The surface covered by this 92-residue minibinder lay across several strands and neighboring loops of its target, a thioesterase domain-containing protein from Pseudomonadota. It combined aromatic and aliphatic side chains with arginines and a histidine, and it extended to the target's C-terminus. Every structure here was computed, and every statement about binding was drawn from those models, with no measurement behind it.

Target sequence: MSPTVLPFRLNAAARAGHLRQFNQRAEIAWFGFAGRFEDPGEALITFARMPQGALGGGGTQAVNGGVIAAGFDAAFVLAGLGHYDPEVVVTLELSVKFLSLAATDRPLAFRAHVARSARHFAFVEGTLQTLDGSGSPFALASGMVAPGR

Starting binder sequence: STPLEKEDKAILESVMDKGLEVIDDALDIALANPDLKIIILTFFFDGKHFKVTVTHISTDKELGYQTRHVILSYKGRTLLEFSTRVVYDENQ

Predicted starting complex, target first:
Amino acid sequence: MSPTVLPFRLNAAARAGHLRQFNQRAEIAWFGFAGRFEDPGEALITFARMPQGALGGGGTQAVNGGVIAAGFDAAFVLAGLGHYDPEVVVTLELSVKFLSLAATDRPLAFRAHVARSARHFAFVEGTLQTLDGSGSPFALASGMVAPGR
Amino acid sequence: STPLEKEDKAILESVMDKGLEVIDDALDIALANPDLKIIILTFFFDGKHFKVTVTHISTDKELGYQTRHVILSYKGRTLLEFSTRVVYDENQ
Repeated sequence: MSPTVLPFRLNAAARAGHLRQFNQRAEIAWFGFAGRFEDPGEALITFARMPQGALGGGGTQAVNGGVIAAGFDAAFVLAGLGHYDPEVVVTLELSVKFLSLAATDRPLAFRAHVARSARHFAFVEGTLQTLDGSGSPFALASGMVAPGR
Repeated sequence: STPLEKEDKAILESVMDKGLEVIDDALDIALANPDLKIIILTFFFDGKHFKVTVTHISTDKELGYQTRHVILSYKGRTLLEFSTRVVYDENQ
């Protein structure tokens, strides 16, 4: 079967509970991230606030590459929280391809989804591009997540 | 890519859903038997014999997980390979 965007396995109420806890995490606030779910199976991370420390990509005022990796990590965890009952999901693998500088003159979004899931782990994929989806992605990512306790 | 690499990619795509199910079954066995160093399950799919091998890498007793290496193979060739964590629960 070819990879696709799998629909969330958790119902809307369970996902809402997970999302509330996710958005209250200290590391999410520290990066200025905010998460949400979009049907049928996409996790979305945006910058609710762009901290000054998030900049410096390629020696410019673009988003820093390490912050881009953190955004994908957050998006992958959130995607997994739409599929697994535990309130904790961990990233096991994260690979990022940086394609172009992620300018901040327009709103940005990390979008991630579960491409294949199993009971003990899931494969995840994601993109970073403008929130409205215009233009080409600034970065692509793939990885694995697993439910915690 | 080579003909063997291309053919193996097609085989993996065909068996992937069943393979992940059997991998899950092997990881369930690992959960129930943390002292087993190797778990091998074989299965038949679409006229072909496949093997899942799950090998113990490490145990963190304080944090309550094991790291296990997973291989799905066909005729001795690796189709899929990764490491994953299996989290202990007192009720397991």

The starting binder met the target through its first helix and fourth strand. On the helix, D17 formed a salt bridge with target R116, and D24, D25 and D28 did so with target R119. Binder M16, L20, I23 and L27 lay along target R116, H120 and F121. From the strand, F82 reached target F121, F123 and M144, while R85 rested on target L92 and V87 on target R149. Each mutant was made from the best design so far and compared with it.

The first mutant carried L27Y, replacing a helix leucine that lay against target H120 and F121. Predicted affinity was essentially unchanged, and the starting design was retained. The tyrosine kept the contact with H120 but lost F121. Elsewhere the interface shifted, with binder L20 and L80 meeting target F123 as binder F82 left it, among other changes. These gains and losses may have roughly cancelled.

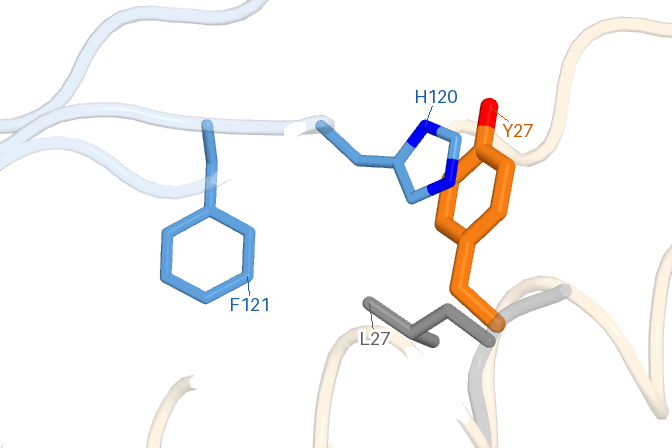
Binder L27Y is shown with target H120 and F121, with the old side chain in gray, the new one in orange and the target residues in blue. In every panel, a dashed line is a polar contact in that particular model; the text goes by what most predictions agree on, which may be fewer bonds.

M16E put an acid on the same helix, where methionine had leaned on target R116. The mutant was about level with the starting design by the score and was set aside. Glutamate stayed against R116 and added a salt bridge to it. An exposed ion pair can return little more than the cost of drawing its charges away from water, and this arginine already had a partner in binder D17, which may explain the lack of benefit.

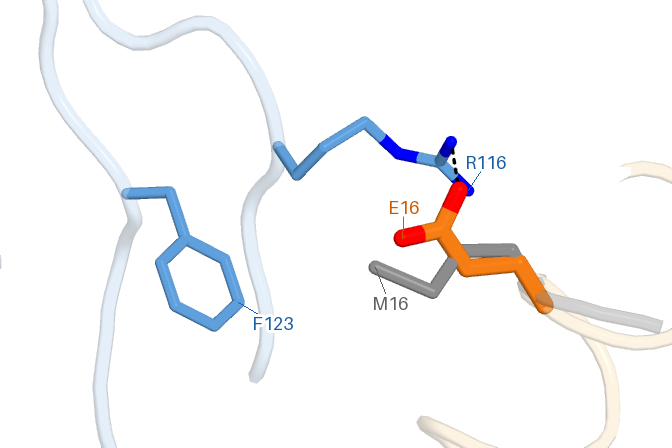
Binder M16E is shown beside target R116 and F123.

On the fourth strand, S83N replaced a serine that only grazed target L92 and M144. Predicted affinity rose, and this mutant became the best design so far. The asparagine remained at the margin, with faint contact to the same residues and to target E93. The contacts did not explain the gain.

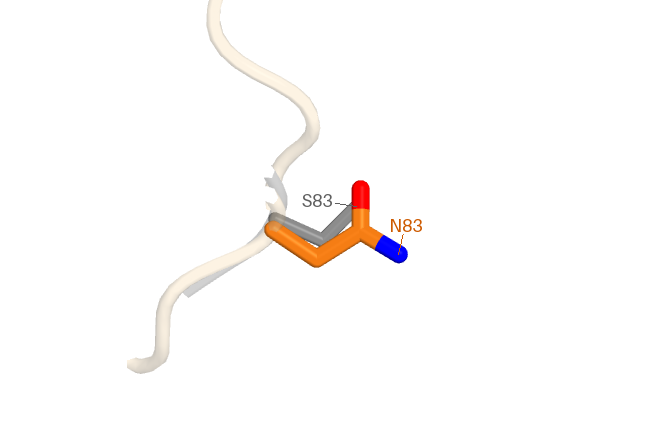
Binder S83N is shown with no target residue near enough to be drawn.

The next mutant combined M16E with F82V. The binder's methionine had touched target R116, and its phenylalanine had sat among target F121, F123 and M144. The pair was predicted to bind more weakly and was dropped. E16 again bridged to R116, while V82 kept F123 and M144 but no longer reached F121. New backbone hydrogen bonds from binder G64 and Y88 to target R149 did not compensate. Because M16E alone had been neutral on the starting design, the likelier cause was valine being too short for this hydrophobic patch.

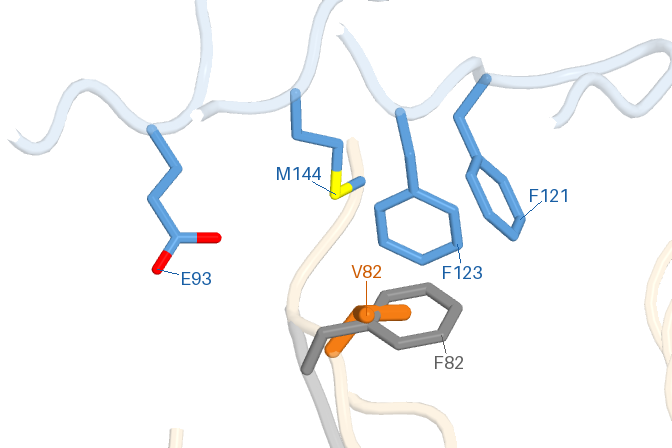
Binder F82V is shown with target E93, F121, F123 and M144.

E90D shortened an acidic side chain in the binder's terminal loop, where glutamate had formed a salt bridge with target R149. The prediction hardly moved, so E90 stayed. Aspartate made no persistent contact with the target. Losing the bridge at no evident cost suggested that it had contributed little, as is common for exposed pairs near chain ends.

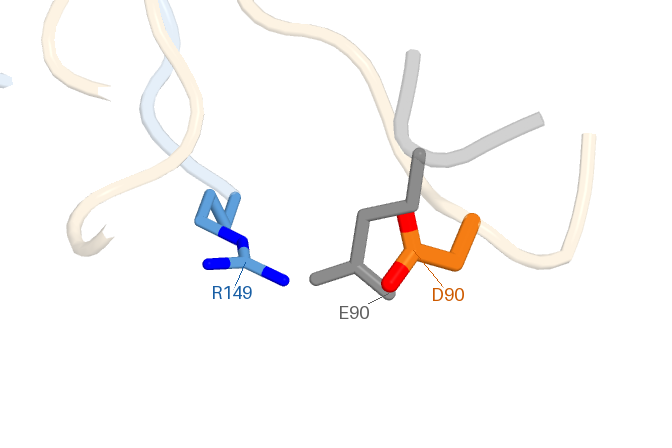
Binder E90D is shown next to target R149.

F82I exchanged the strand's aromatic ring, which contacted target F121, F123 and M144, for a branched aliphatic side chain. The result was a better predicted binder, and I82 joined N83 in the best design so far. Isoleucine preserved all of those contacts, including the one with F121 that valine had missed. Both isoleucine and valine suit a strand, but isoleucine is longer by a carbon. It plausibly offered enough reach to span the patch while fitting more easily than a rigid ring.

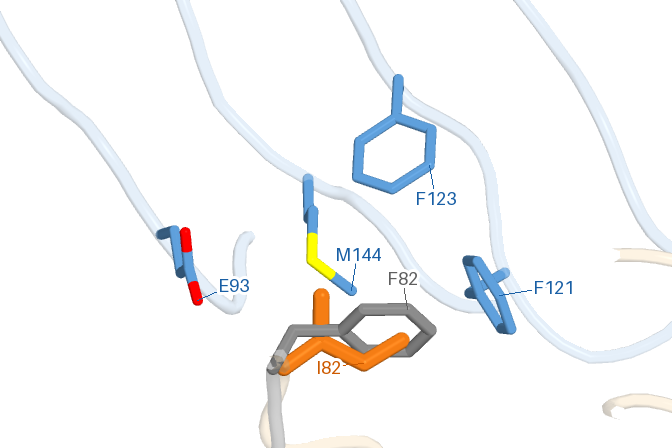
Binder F82I is shown among target E93, F121, F123 and M144.

D24N and T84V were then made together. Binder D24 had nestled against target A118, R119 and H120, hydrogen bonding to the backbone of R119 and H120 and forming a salt bridge with R119. Binder T84 had touched target F121. Predicted affinity fell, and neither replacement was kept. N24 retained the hydrogen bonds to the target backbone but lost the salt bridge and its close fit against A118 and R119, while V84 still met F121. Removing the charge beside an arginine was a reasonable explanation, although neither replacement was tested alone.

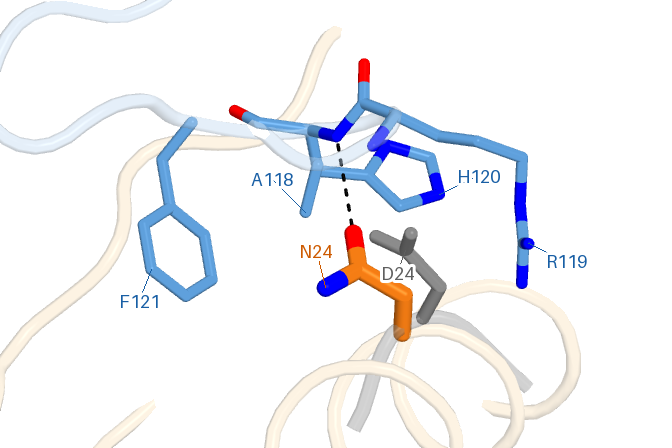
Binder D24N is shown with target A118, R119, H120 and F121.

Another mutant paired T84V with L27Q, changing the threonine beside target F121 and the leucine that spanned target H120 and F121. It was inferior by the score and was not carried forward. Valine again held F121, but glutamine contacted only H120. Binder D24 also lost its hold on H120, and a backbone hydrogen bond to target R149 passed from binder L63 to G64. A polar residue at binder position 27 may have unsettled the helix against the target loop, but T84V was present in both this mutant and the previous one and could have contributed to each loss.

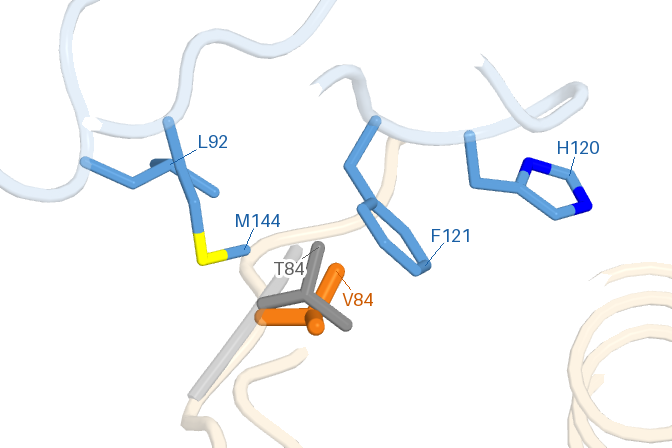
Binder T84V is shown with target L92, H120, F121 and M144.

M16W and L80M altered the binder around target F123. In the best design so far, L80 rested on that ring, and M16 touched both it and target R116. The combination was expected to hurt binding, so both original residues remained. Tryptophan kept the partners that M16 had, whereas M80 only skimmed F123. Looser contact at position 80 or the bulk of the indole at position 16 could have been responsible, and this mutant did not separate them.

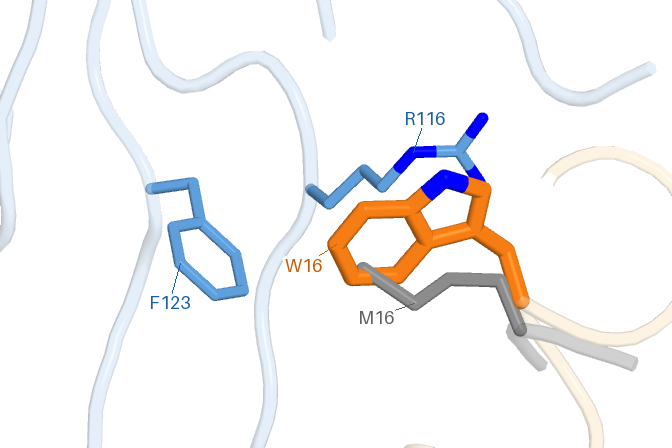
Binder M16W is shown beside target R116 and F123.

D25P and L27M both fell on the binder's helix, where D25 had paired with target R119 and L27 had covered target H120 and F121. This mutant was a poorer predicted binder and was discarded. Proline scarcely reached R119, methionine kept only H120, and binder D24 lost its contacts with H120. Binder G64 and Y65 gained contacts with target R149 as L63 lost its own. Proline removed a charge and cannot donate a backbone hydrogen bond within a helix, so it was a plausible cause, though a share for L27M could not be excluded.

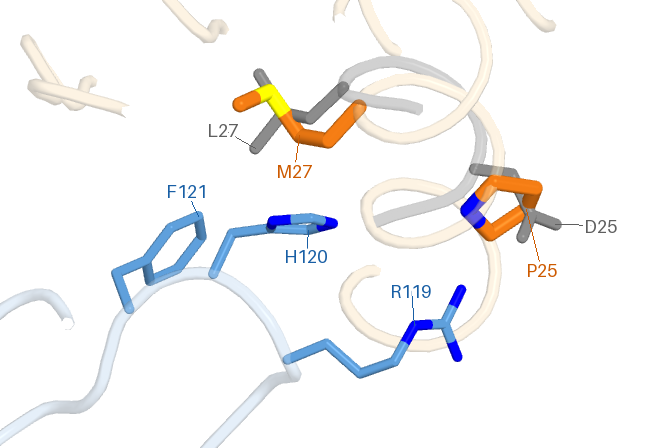
Binder L27M and D25P are shown with target R119, H120 and F121.

D24Q and T84Q placed glutamine at two binder sites: the aspartate seated against target A118, R119 and H120, and the threonine next to target F121. Predicted affinity fell sharply, and the best design so far stood. The mutant could not be placed reliably on the target, leaving no new contacts to interpret. Glutamine is neutral and longer than aspartate, so it may have spoiled both the charge pairing and the hydrogen bond geometry at position 24. A larger polar group beside F121 could also have been costly.

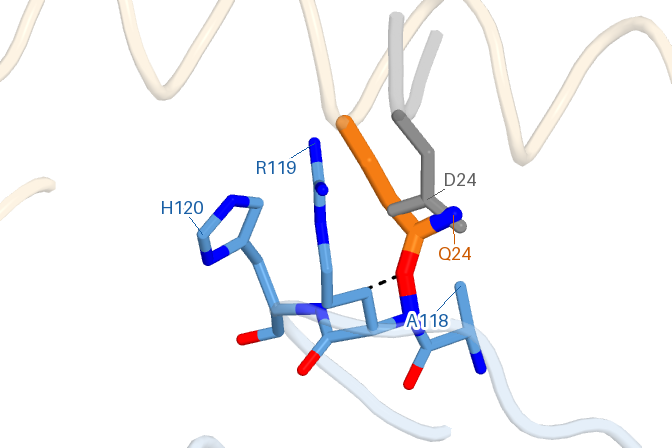
Binder D24Q is shown with target A118, R119 and H120.

D17L substituted a hydrophobic side chain for the helix aspartate that bridged to target R116. The mutant was predicted to bind more weakly, and D17 was retained. Leucine made only glancing contact with the arginine. As a single replacement, it gave fairly direct evidence that this acid mattered in the model. Taken with M16E, it suggested that R116 benefited from its existing partner but gained little from an extra one at position 16.

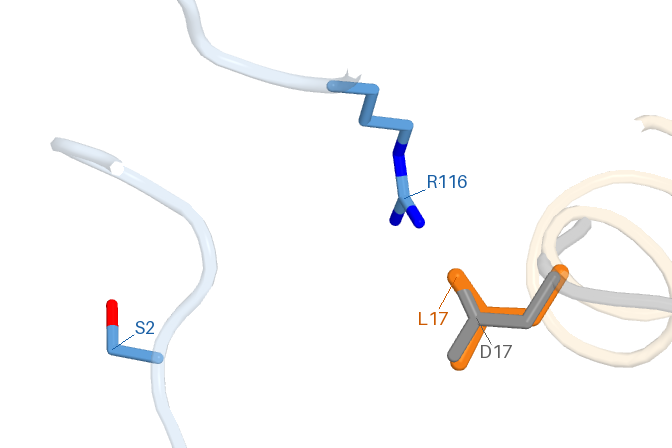
Binder D17L is shown with target S2 and R116.

In the next mutant, D25L replaced an acidic partner of target R119, and L27K replaced the leucine lying on target H120 and F121. It was far inferior by the score and was not kept. No dependable arrangement of the complex emerged, so any explanation rested on chemistry alone. Removing an acid and adding a lysine made this stretch of helix less negative and probably less suited to R119, while also putting a charge where leucine had met an aromatic ring.

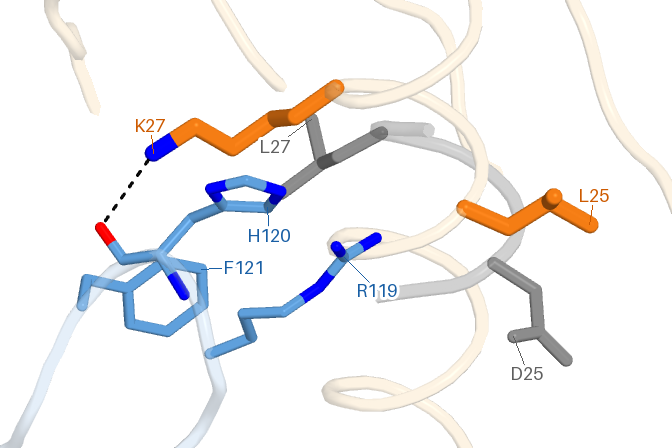
Binder L27K and D25L are shown near target R119, H120 and F121.

L31Q and R85I changed the helix and the fourth strand at once. Binder L31 had made no lasting contact with the target, and R85 by this stage only brushed target V90, L92 and H120. Predicted affinity rose, and both replacements entered the best design so far. I85 settled against target V90 and A146, while Q31 lightly touched H120. Binder G64 and Y65 gained contacts with target R149, although binder I82 lost target F123 and binder V86 lost target H120. Isoleucine seemed a better match than arginine for the nonpolar surface it met, but the gain could be assigned only to the pair.

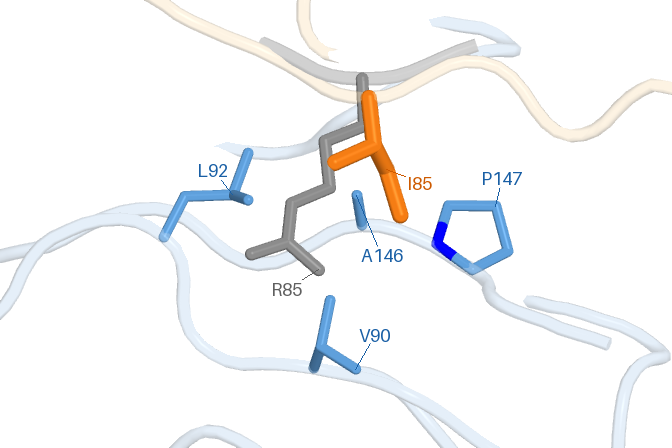
Binder R85I is shown with target V90, L92, A146 and P147.

F44D introduced a charge on the binder's first strand, in place of a phenylalanine with no regular target partner. It was expected neither to help nor to hurt, and F44 stayed. The aspartate likewise stayed clear of the target, consistent with a position outside the interface. This result did not establish whether the binder's own fold would tolerate the charge.

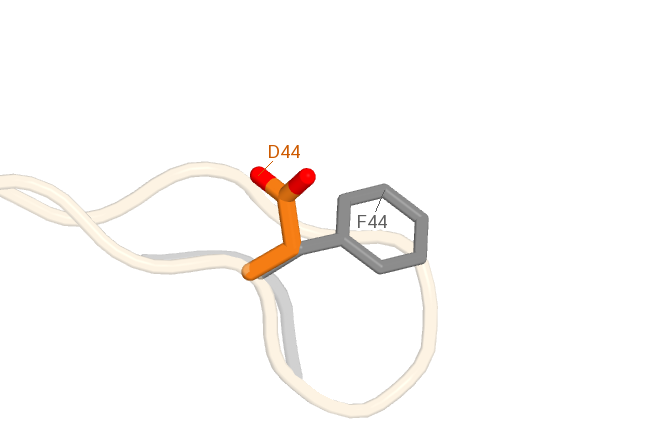
Binder F44D is shown without target residues, none being close enough to draw.

V87W and Y88L were made where the fourth strand ran into the terminal loop. Binder V87 had lain against target G148 and R149, and the backbone of Y88 had hydrogen bonded to R149. The mutant was predicted to bind more tightly and became the best design so far. Tryptophan kept valine's contacts and added a hydrogen bond to the backbone of target P147, while L88 preserved the backbone bond to R149. Binder L80 and I82 regained target F123, and I85 reached target L92, whereas binder M16 and Y65 lost some contacts. The indole's broad face and NH donor may have suited the target's exposed tail, although the effect of Y88L was not separated out.

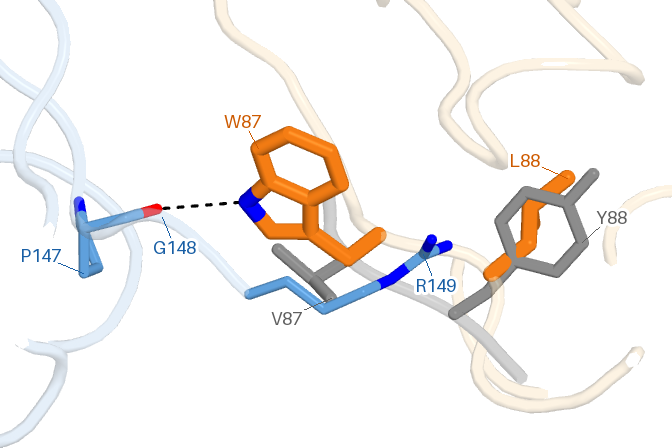
Binder V87W and Y88L are shown along target P147, G148 and R149.

I82F and W87F put phenylalanine at two positions on the fourth strand. Binder I82 had contacted target F121, F123 and M144, while W87 had lain on target G148 and R149 and bonded to the backbone of P147. This was a much poorer predicted binder, and neither replacement was adopted. F82 touched F121 and M144 but missed F123. F87 stayed against G148 and R149 but had no side-chain donor for P147. Binder I85 also lost target A146, and L88 lost its bond to R149. The result agreed with the earlier preference for isoleucine at position 82 and was compatible with a role for the indole hydrogen bond, without showing how the loss was divided.

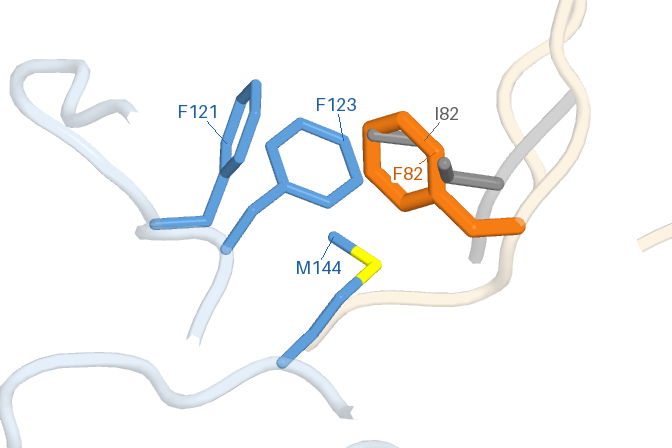
Binder I82F is shown with target F121, F123 and M144.

The best design overall was the one reached with V87W and Y88L, which also carried L31Q, F82I, S83N and R85I. It was far superior to the starting design by the score, and its interface was predicted with confidence.

Final binder sequence: STPLEKEDKAILESVMDKGLEVIDDALDIAQANPDLKIIILTFFFDGKHFKVTVTHISTDKELGYQTRHVILSYKGRTLLEINTIVWLDENQ

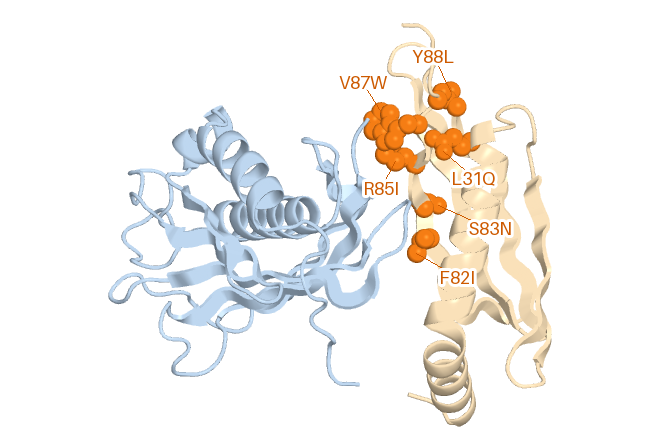
The whole final complex is shown with the target in pale blue, the binder in pale orange and the side chains that differ from the start as orange spheres.

The predictions favored a binder helix that offered acids to the target's arginines and aliphatic side chains to the surface beside them. Binder E13 and D17 paired with target R116, while D24, D25 and D28 gathered around target R119, with D24 also bonding to the backbone of that loop. Binder M16, L20, I23 and L27 supplied the nonpolar contact along target R116, H120 and F121. Among the acids, D17 had the support of a single replacement, whereas the evidence for D24 and D25 came from double mutants.

On the fourth strand, the predictions favored leucine at binder position 80 against target F123, isoleucine at 82 across target F121, F123 and M144, and asparagine at 83 for reasons the contacts left open. As members of paired replacements, they also favored isoleucine at 85 against target L92 and A146, and tryptophan at 87 along target P147, G148 and R149. Target R149 was further held by the backbone of binder L63, G64 and L88, and its salt bridge with binder E90 appeared dispensable. The changes to avoid, as far as the models showed, were removing the helix acids, shrinking position 82 to valine or returning it to phenylalanine, and combinations that put proline in the helix, glutamine or lysine at 27, valine or glutamine at 84, phenylalanine at 87, or tryptophan at 16 alongside methionine at 80.